# Fitting a nanobody to a lipocalin-like protein

The surface this nanobody covers is made mostly of β-strands and their adjoining loops, with a small contribution from a helix. It belongs to a lipocalin-like domain-containing protein from Cytophagales.

Target sequence: MKLFFIFIIFQFYSINDDLLYGKWKLYRSESFENILTSKNFQLQDEAQQQALAETFSKIIDGYFYDFKKDTAVFTDFKNYEIIELKGLWWTDGDTLIIGQINKISVQKYLITELNKSELHLKMINPRDGLVFKSRMMFKRED

Starting nanobody (VHH), 113 residues: DVQLVESGGGLVQPGGSLRLSCAASESTFSGYTWAWYRQGPGEQRELVAVIGSSGRESYADSVKGRFTISRDNAKNMVYLLMSNLRPEDTAVYYCNRVDGGPWGQGTQVTVSS

Computed backbone of the complex, before any changes:
């Protein structure tokens, strides 16, 4: 009778943050889609619906992260306009962390997909650490 | 509660060097991301350097290549080695957890000829 020695090796794989380098453009926001398909949105008149959809499209078109070795240039939405910000970035496991340079503000995201062409992020609530269900989905710009 | 004591500041000539230290009373020090901030006269506090729990370092463009952040998890210490100092580096320097709570008193760095 032969003894089988089963060797189960559990390897803990961390996110390869070298894949983050470069520019990533938002192409899809599940939060925006949820709003545009909501009952509350459907109760608005057609002019209000169109204005909101155009605003979301404008935000998506201008929303990016550009990761360099230590710093990132990225966008945020303020007063119905896209603003450009700078920060330091790093990772802890599969968490992406961005600290703004000129403001005491830290943004945390769970990385749910990262490969050569796709980056998917879920926001982490800074108050309770809970991960939002909606994804922000980015394509690499080259 | 976290208690933070910054030290190692002083008056130095341009081109000089200083090593800042931060003693933290945090029992889970090794699990946190630590940072140095600075606040110049009449300015907002700005993020200067970061060191993650994995040891990854990140630097603001204004200090990259001149400053080095480090940590000693056994001693609950964070350091900032500053070299080739310039007058615009004059500020009160603070350490903190990146998501951290109360600030320490800071340590004054003055770069003047």
């Amino acid at each position: 009778m032969k003894l089988f020695f089963i060797f189960i090796i559990f390897q803990f794989y961390s996110i390869n943050d070298d894949l983050l380098y470069g520019k990533w453009k938002l192409y899809r926001s599940e939060s925006f889609e949820n709003i545009l398909t909501s009952k509350n949105f459907q109760l608005q008149d057609e002019a209000q619906q169109q204005a909101l959809a155009e605003t979301f499209s404008k935000i998506i078109d201008g929303y990016f992260y550009d990761f360099k070795k230590d710093t990132a240039v990225f966008t945020d939405f303020k007063n119905y306009e896209i603003i450009e910000l700078k920060g330091l970035w790093w990772t802890d496991g599969d968490t992406l962390i961005i600290g703004q340079i000129n403001k005491i503000s830290v943004q945390k995201y769970l990385i749910t997909e990262l490969n050569k062409s796709e980056l998917h992020l879920k926001m982490i609530n800074p108050r309770d650490g809970l991960v939002f269900k909606s994804r922000m989905m980015f394509k690499r710009e080259d | 509660d976290v208690q933070l004591v910054e030290s190692g500041g002083g008056l130095v000539q341009p081109g000089g060097s200083l090593r800042l230290s931060c003693a933290a009373s945090e029992s889970t020090f090794s699990g946190y991301t630590w940072a140095w901030y600075r606040q110049g006269p009449g300015e907002q506090r700005e993020l200067v350097a970061v060191i993650g729990s994995s040891g990854r370092e990140s630097y603001a463009d204004s200090v990259k290549g001149r400053f080095t952040i480090s940590r000693d998890n056994a001693k609950n210490m964070v350091y900032l080695l500053m070299s080739n100092l310039r007058p615009e580096d004059t500020a009160v320097y603070y350490c903190n957890r990146v998501d951290g709570g109360p600030w320490g008193q800071g340590t004054q760095v003055t770069v003047s000829s």

The target's strands supply T71, L88, W89, W90, T91, D92, I97, G99, Q100, V106 and K108. Its loops add K69, D70, G93 and I101 through I104, and the helix adds D17. Residues are numbered sequentially along each chain, not by an antibody scheme.

All structures and binding effects described here are computed, not measured. Each mutant is made from the best design so far, called the incumbent, and compared with it. Substitutions are always in the binder.

## 1. S53→G/V98→A/D99→L

What happens when CDR2 position 53 and CDR3 position 98 both shrink, while the aspartate at CDR3 position 99 becomes leucine?

Result: Predicted affinity falls, and the starting design remains the incumbent. Neither design can be placed on the target with confidence, so there are no reliable contacts to explain the drop, and no single substitution can be blamed.

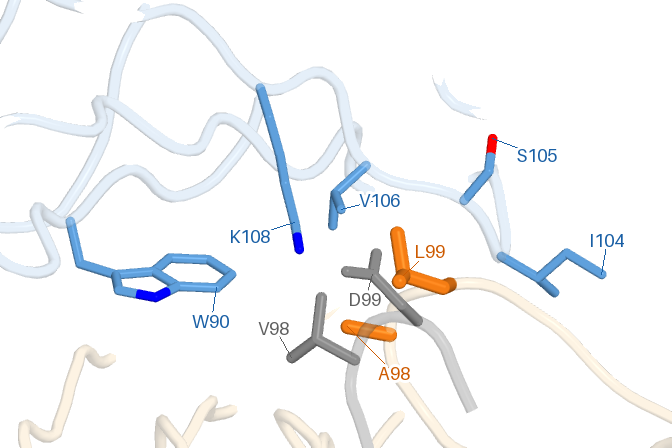
Binder substitutions V98→A and D99→L, with old side chains in gray, new ones in orange and target residues, including W90, V106 and K108, in blue. These views use one predicted model apiece and draw its polar contacts as dashes; some don't hold up in repeat predictions, and the text doesn't count them.

## 2. S58→P

How does the design respond to proline in place of serine at CDR2 position 58?

Result: Predicted affinity rises sharply, and S58→P is carried forward. With serine, the binder has no dependable placement. With proline, it settles on the target, and P58 rests against target D70, L88 and W90.

Proline's nonpolar ring suits leucine and tryptophan neighbors better than a hydroxyl does, and it also restricts the backbone. Either property, or both, may account for the gain.

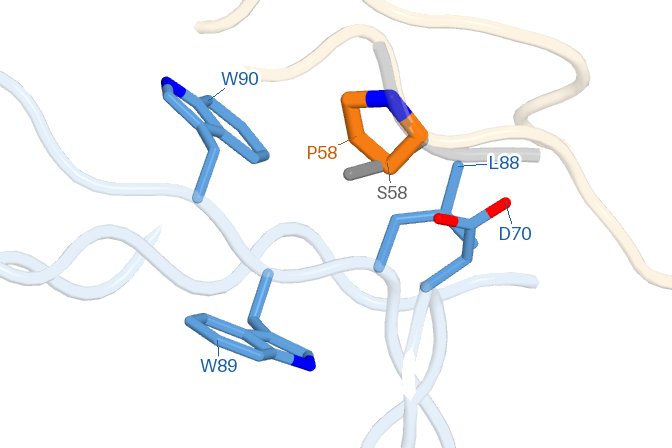
Binder substitution S58→P beside target D70, L88, W89 and W90.

## 3. P58→H

What does histidine, with its aromatic ring, do at the same CDR2 position?

Result: The substitution is predicted to be strongly deleterious, so proline stays. The defined fit against target D70, L88 and W90 gives way to an uncertain placement. Histidine and serine differ in size, but both are polar and neither constrains the backbone as proline does, which may be why both fare poorly.

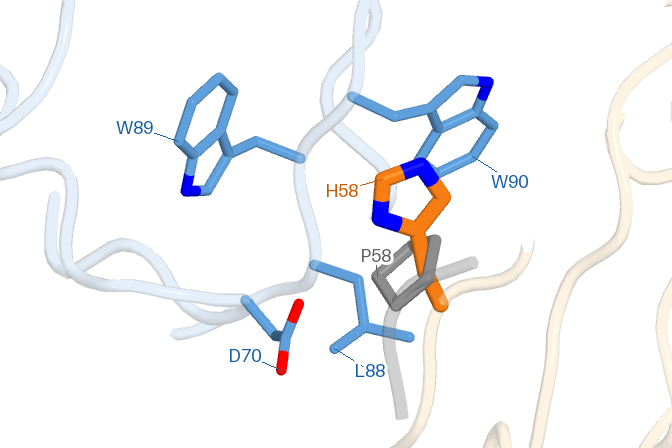
Binder substitution P58→H with target D70, L88, W89 and W90.

## 4. R56→L

What follows when the arginine at CDR2 position 56 becomes a nonpolar leucine?

Result: Predicted affinity falls steeply, and the incumbent stands. Binder R56 forms a salt bridge with target D70, hydrogen-bonds to the backbone of target K69 and W89, and lies against W89. A leucine side chain can make none of those polar interactions, a likely reason why the mutant has no reliable binding arrangement.

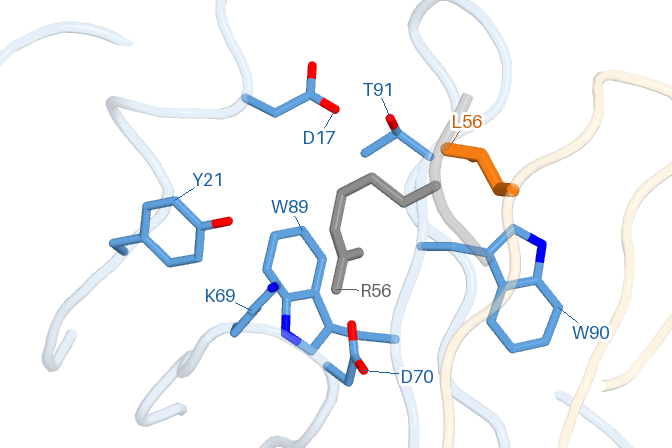
Binder substitution R56→L among target residues including K69, D70 and W89.

## 5. Y59→W

How does a larger aromatic side chain fare at CDR2 position 59?

Result: A large fall in predicted affinity leaves tyrosine in place. Binder Y59 hydrogen-bonds to target D70 through its backbone, whereas the tryptophan mutant cannot be docked convincingly. A backbone bond does not explain this side-chain preference, though the bulkier ring might disturb the local structure around binder P58.

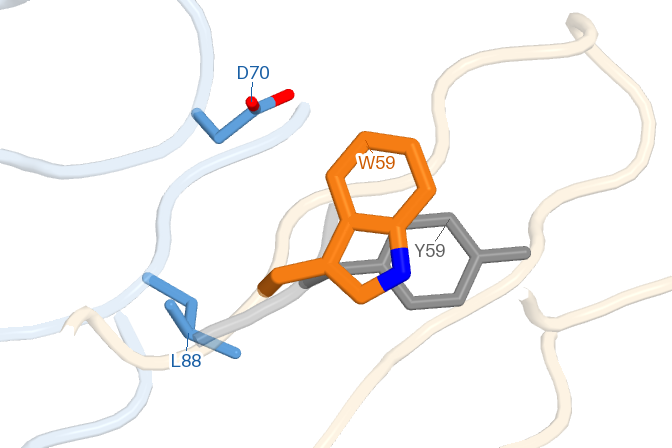
Binder substitution Y59→W near target D70 and L88.

## 6. D99→N

What is the effect of exchanging the acid at CDR3 position 99 for its amide?

Result: The exchange is predicted to be neutral and is not kept. Binder D99 forms a salt bridge with target K108, while N99 finds no lasting partner. Binder R56 also loses its hydrogen bond to the backbone of target W89. Both interactions appear dispensable here, perhaps because water can satisfy the freed groups.

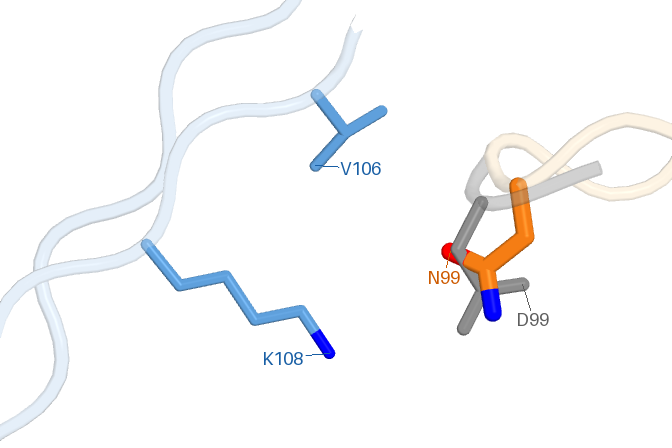
Binder substitution D99→N with target V106 and K108.

## 7. S54→T

What does the extra methyl group of threonine do at CDR2 position 54?

Result: Predicted affinity holds steady, and the incumbent keeps serine. Neither side chain makes a persistent contact with the target, so this small change probably leaves the interface much as it is.

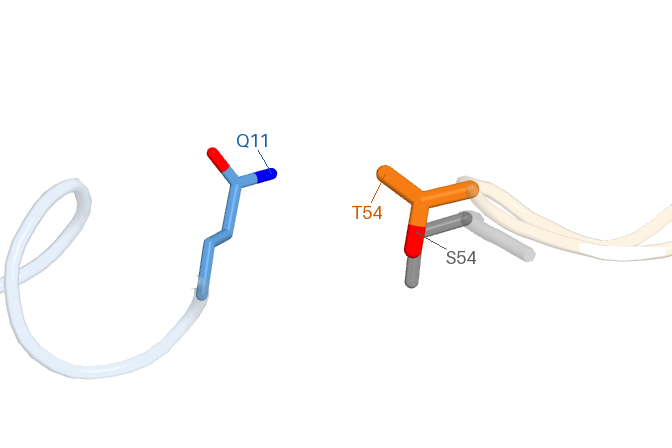
Binder substitution S54→T, shown with target Q11.

## 8. Y59→I

How does a branched aliphatic side chain compare with tyrosine at CDR2 position 59?

Result: Isoleucine is predicted to be neutral, so the incumbent is unchanged. In place of the backbone hydrogen bond from Y59 to target D70, I59 only grazes target D70, T71 and L88. The bond from binder R56 to the target W89 backbone disappears again. Taken with Y59→W, this suggests that the position needs no aromatic ring but has limited room.

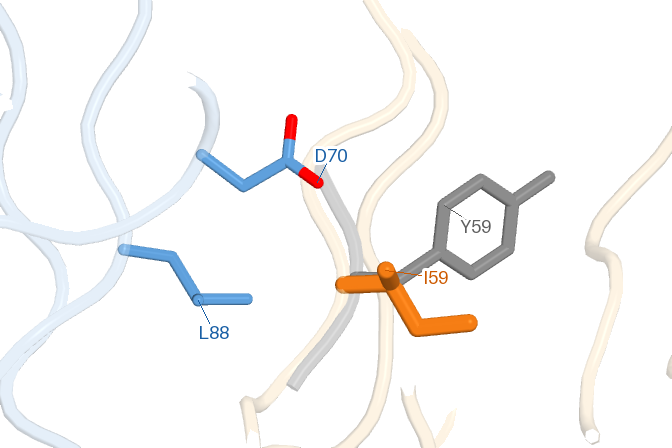
Binder substitution Y59→I near target D70 and L88.

## 9. R56→Y

What happens when tyrosine, offering a ring and a hydroxyl, replaces arginine at CDR2 position 56?

Result: The mutant is discarded, as predicted affinity falls sharply. Arginine engages target D70 and the backbone of K69 and W89, whereas the tyrosine mutant has no trustworthy placement. As with leucine, the loss may reflect a need for a flexible, positively charged side chain.

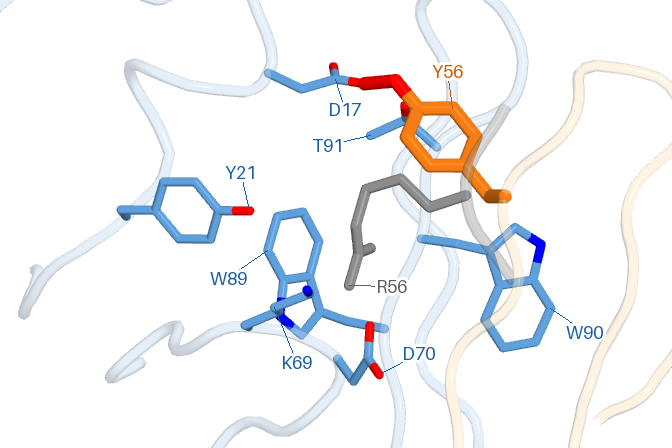
Binder substitution R56→Y among target residues including K69, D70 and W89.

## 10. T33→D

How does the design fare with aspartate in place of threonine at CDR1 position 33?

Result: The substitution is predicted to be beneficial, and it joins S58→P in the incumbent. Binder T33 simply sits against target W90. D33 keeps that contact and adds a hydrogen bond to W90, a plausible source of the gain, since a carboxylate is a good acceptor for tryptophan's ring NH.

CDR2 shifts as well. Binder S54 gains a hydrogen bond to the backbone of target T91. Binder R56 comes to lie against target W90, giving up its salt bridge with D70 and its bonds to the K69 and W89 backbone. The benefit may therefore reflect the whole rearrangement.

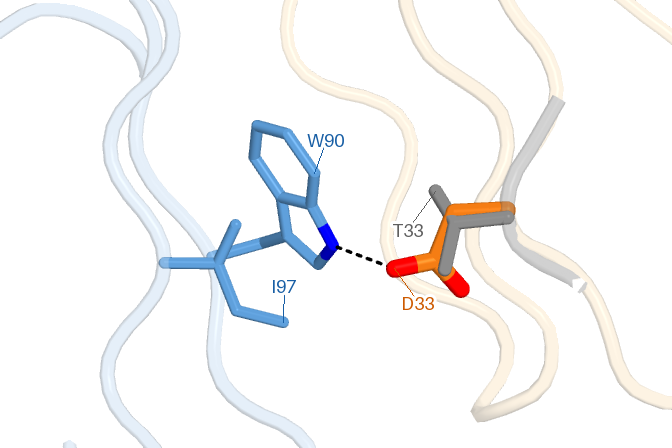
Binder substitution T33→D beside target W90 and I97.

## 11. S53→P/P58→G/V98→L

What comes of putting proline at 53 and glycine at 58 in CDR2, together with leucine at 98 in CDR3?

Result: The combination is predicted to be highly deleterious, and none of it is retained. In the incumbent, S53 brushes target D92, P58 nestles against target D70, L88 and W90, and V98 meets target W90 and V106. The mutant's position on the target is unresolved. Losing P58 is a reasonable suspect, given the serine and histidine results, but the substitutions are not tested separately.

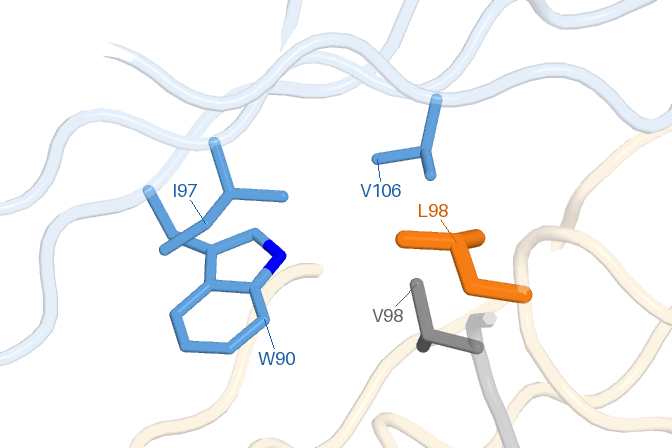
The V98→L substitution of this mutant, with target W90, I97 and V106.

## 12. R56→Y

With D33 now in the binder, what does tyrosine do at CDR2 position 56?

Result: Once more, predicted affinity falls a long way, and arginine stays. In this incumbent, R56 forms a salt bridge with target D17 and leans on target W90, while the mutant finds no well-defined fit. Arginine pairs with an aspartate in both backgrounds, which supports the inference that its charge matters.

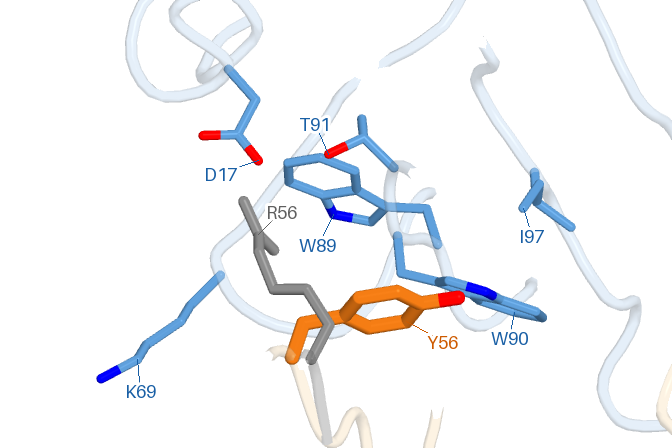
The R56→Y mutant laid onto the incumbent's pose, with target residues including D17, W89 and W90.

## 13. V98→Q

What is the effect of a longer, polar glutamine at CDR3 position 98?

Result: Glutamine is predicted to be strongly deleterious and is not adopted. Binder V98 fits against target W90 and V106, but Q98 only skims them. Binder Y37 also loses contact with target I104, and the salt bridge from binder D99 to target K108 breaks. An amide probably suits this hydrophobic patch poorly, loosening the neighboring interface too.

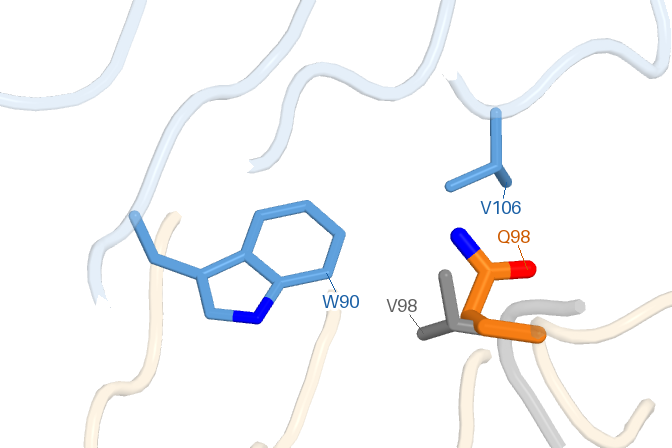
Binder substitution V98→Q beside target W90 and V106.

## 14. E57→D

What happens when the acidic side chain at CDR2 position 57 is shortened?

Result: Predicted affinity is essentially unchanged, and glutamate remains. Either residue makes only glancing contact with target D70. The salt bridge between binder D99 and target K108 is lost, for no reason evident from the local contacts, and again its loss carries no clear cost.

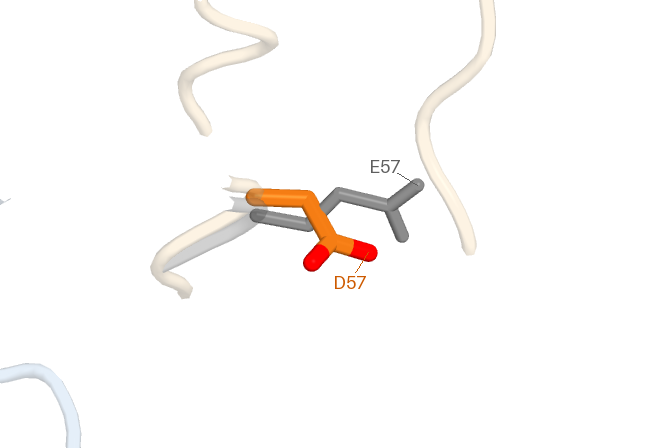
Binder substitution E57→D, with no target residue close enough to be drawn.

## 15. S54→R/R56→K/V98→I

How do arginine at 54 and lysine at 56 in CDR2 fare alongside isoleucine at 98 in CDR3?

Result: Predicted affinity rises, and all three substitutions enter the incumbent. Where S54 hydrogen-bonds to the backbone of target T91, R54 lies against target D92 and forms a salt bridge with it. K56 preserves arginine's salt bridge with target D17 and its contact with W90. I98, like valine, rests on target W90 and V106. Elsewhere, a salt bridge between binder D61 and target K86 is lost.

The new charge pair and the slightly larger hydrophobic side chain could each help, but the gain can be assigned only to the set.

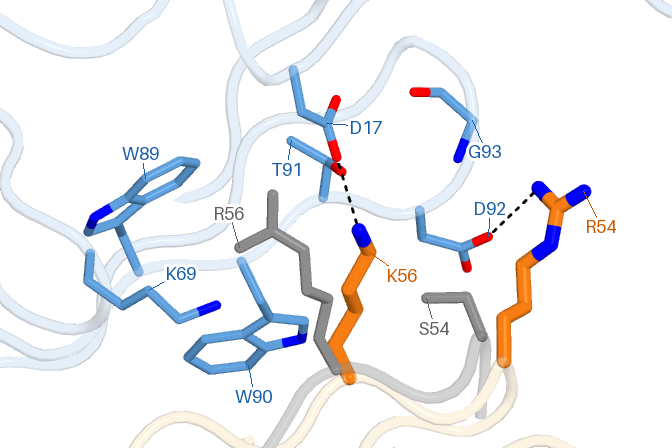
Binder substitutions S54→R and R56→K, with target residues including D17, W90, T91 and D92.

## The best design

The best design overall carries T33→D/S54→R/R56→K/S58→P/V98→I. Its predicted affinity is far above that of the starting nanobody, and its interface is modeled with confidence.

Final sequence: DVQLVESGGGLVQPGGSLRLSCAASESTFSGYDWAWYRQGPGEQRELVAVIGSRGKEPYADSVKGRFTISRDNAKNMVYLLMSNLRPEDTAVYYCNRIDGGPWGQGTQVTVSS

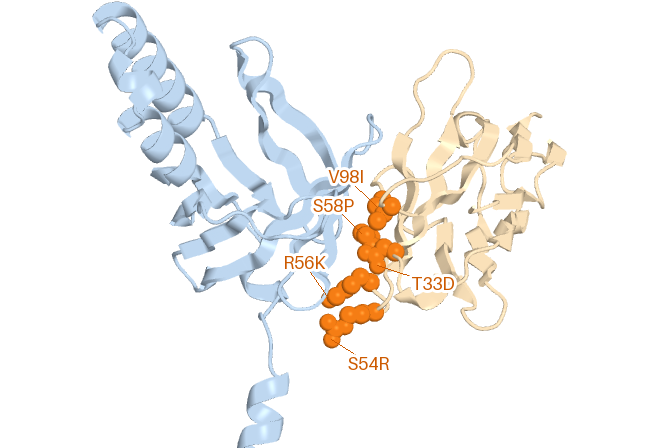
The whole final complex, with the target in pale blue, the binder in pale orange and the side chains that differ from the start as orange spheres.

## What this target wants from a binder

The predictions favor a binder that surrounds target W90, here with D33, V50, K56, P58 and I98. Proline at 58 gives the largest predicted gain, and aspartate at 33 adds a hydrogen-bond partner for the tryptophan. Position 98 suits a β-branched hydrophobic residue, valine or isoleucine, against target W90 and V106.

Beside this core, the models favor positive charges facing the target's aspartates. Position 56 takes arginine or lysine toward target D17, and arginine at 54 reaches target D92, although K56 and R54 are tested only together with I98.

The framework also carries part of the modeled interface, though no mutant probes it. Binder Y37, R45 and W103 gather around target I104, and binder E46 meets target I101. Binder L47 lies along target L88 and G99 through I101, with a backbone-to-backbone hydrogen bond to I101. Binder K64 forms a salt bridge with target D70, which also bonds to the backbone of Y59 in CDR2.

There is predicted latitude for aspartate at 57, isoleucine at 59 and asparagine at 99. The predictions argue against replacing proline at 58, putting uncharged leucine or tyrosine at 56, enlarging 59 to tryptophan, or bringing polar glutamine to 98.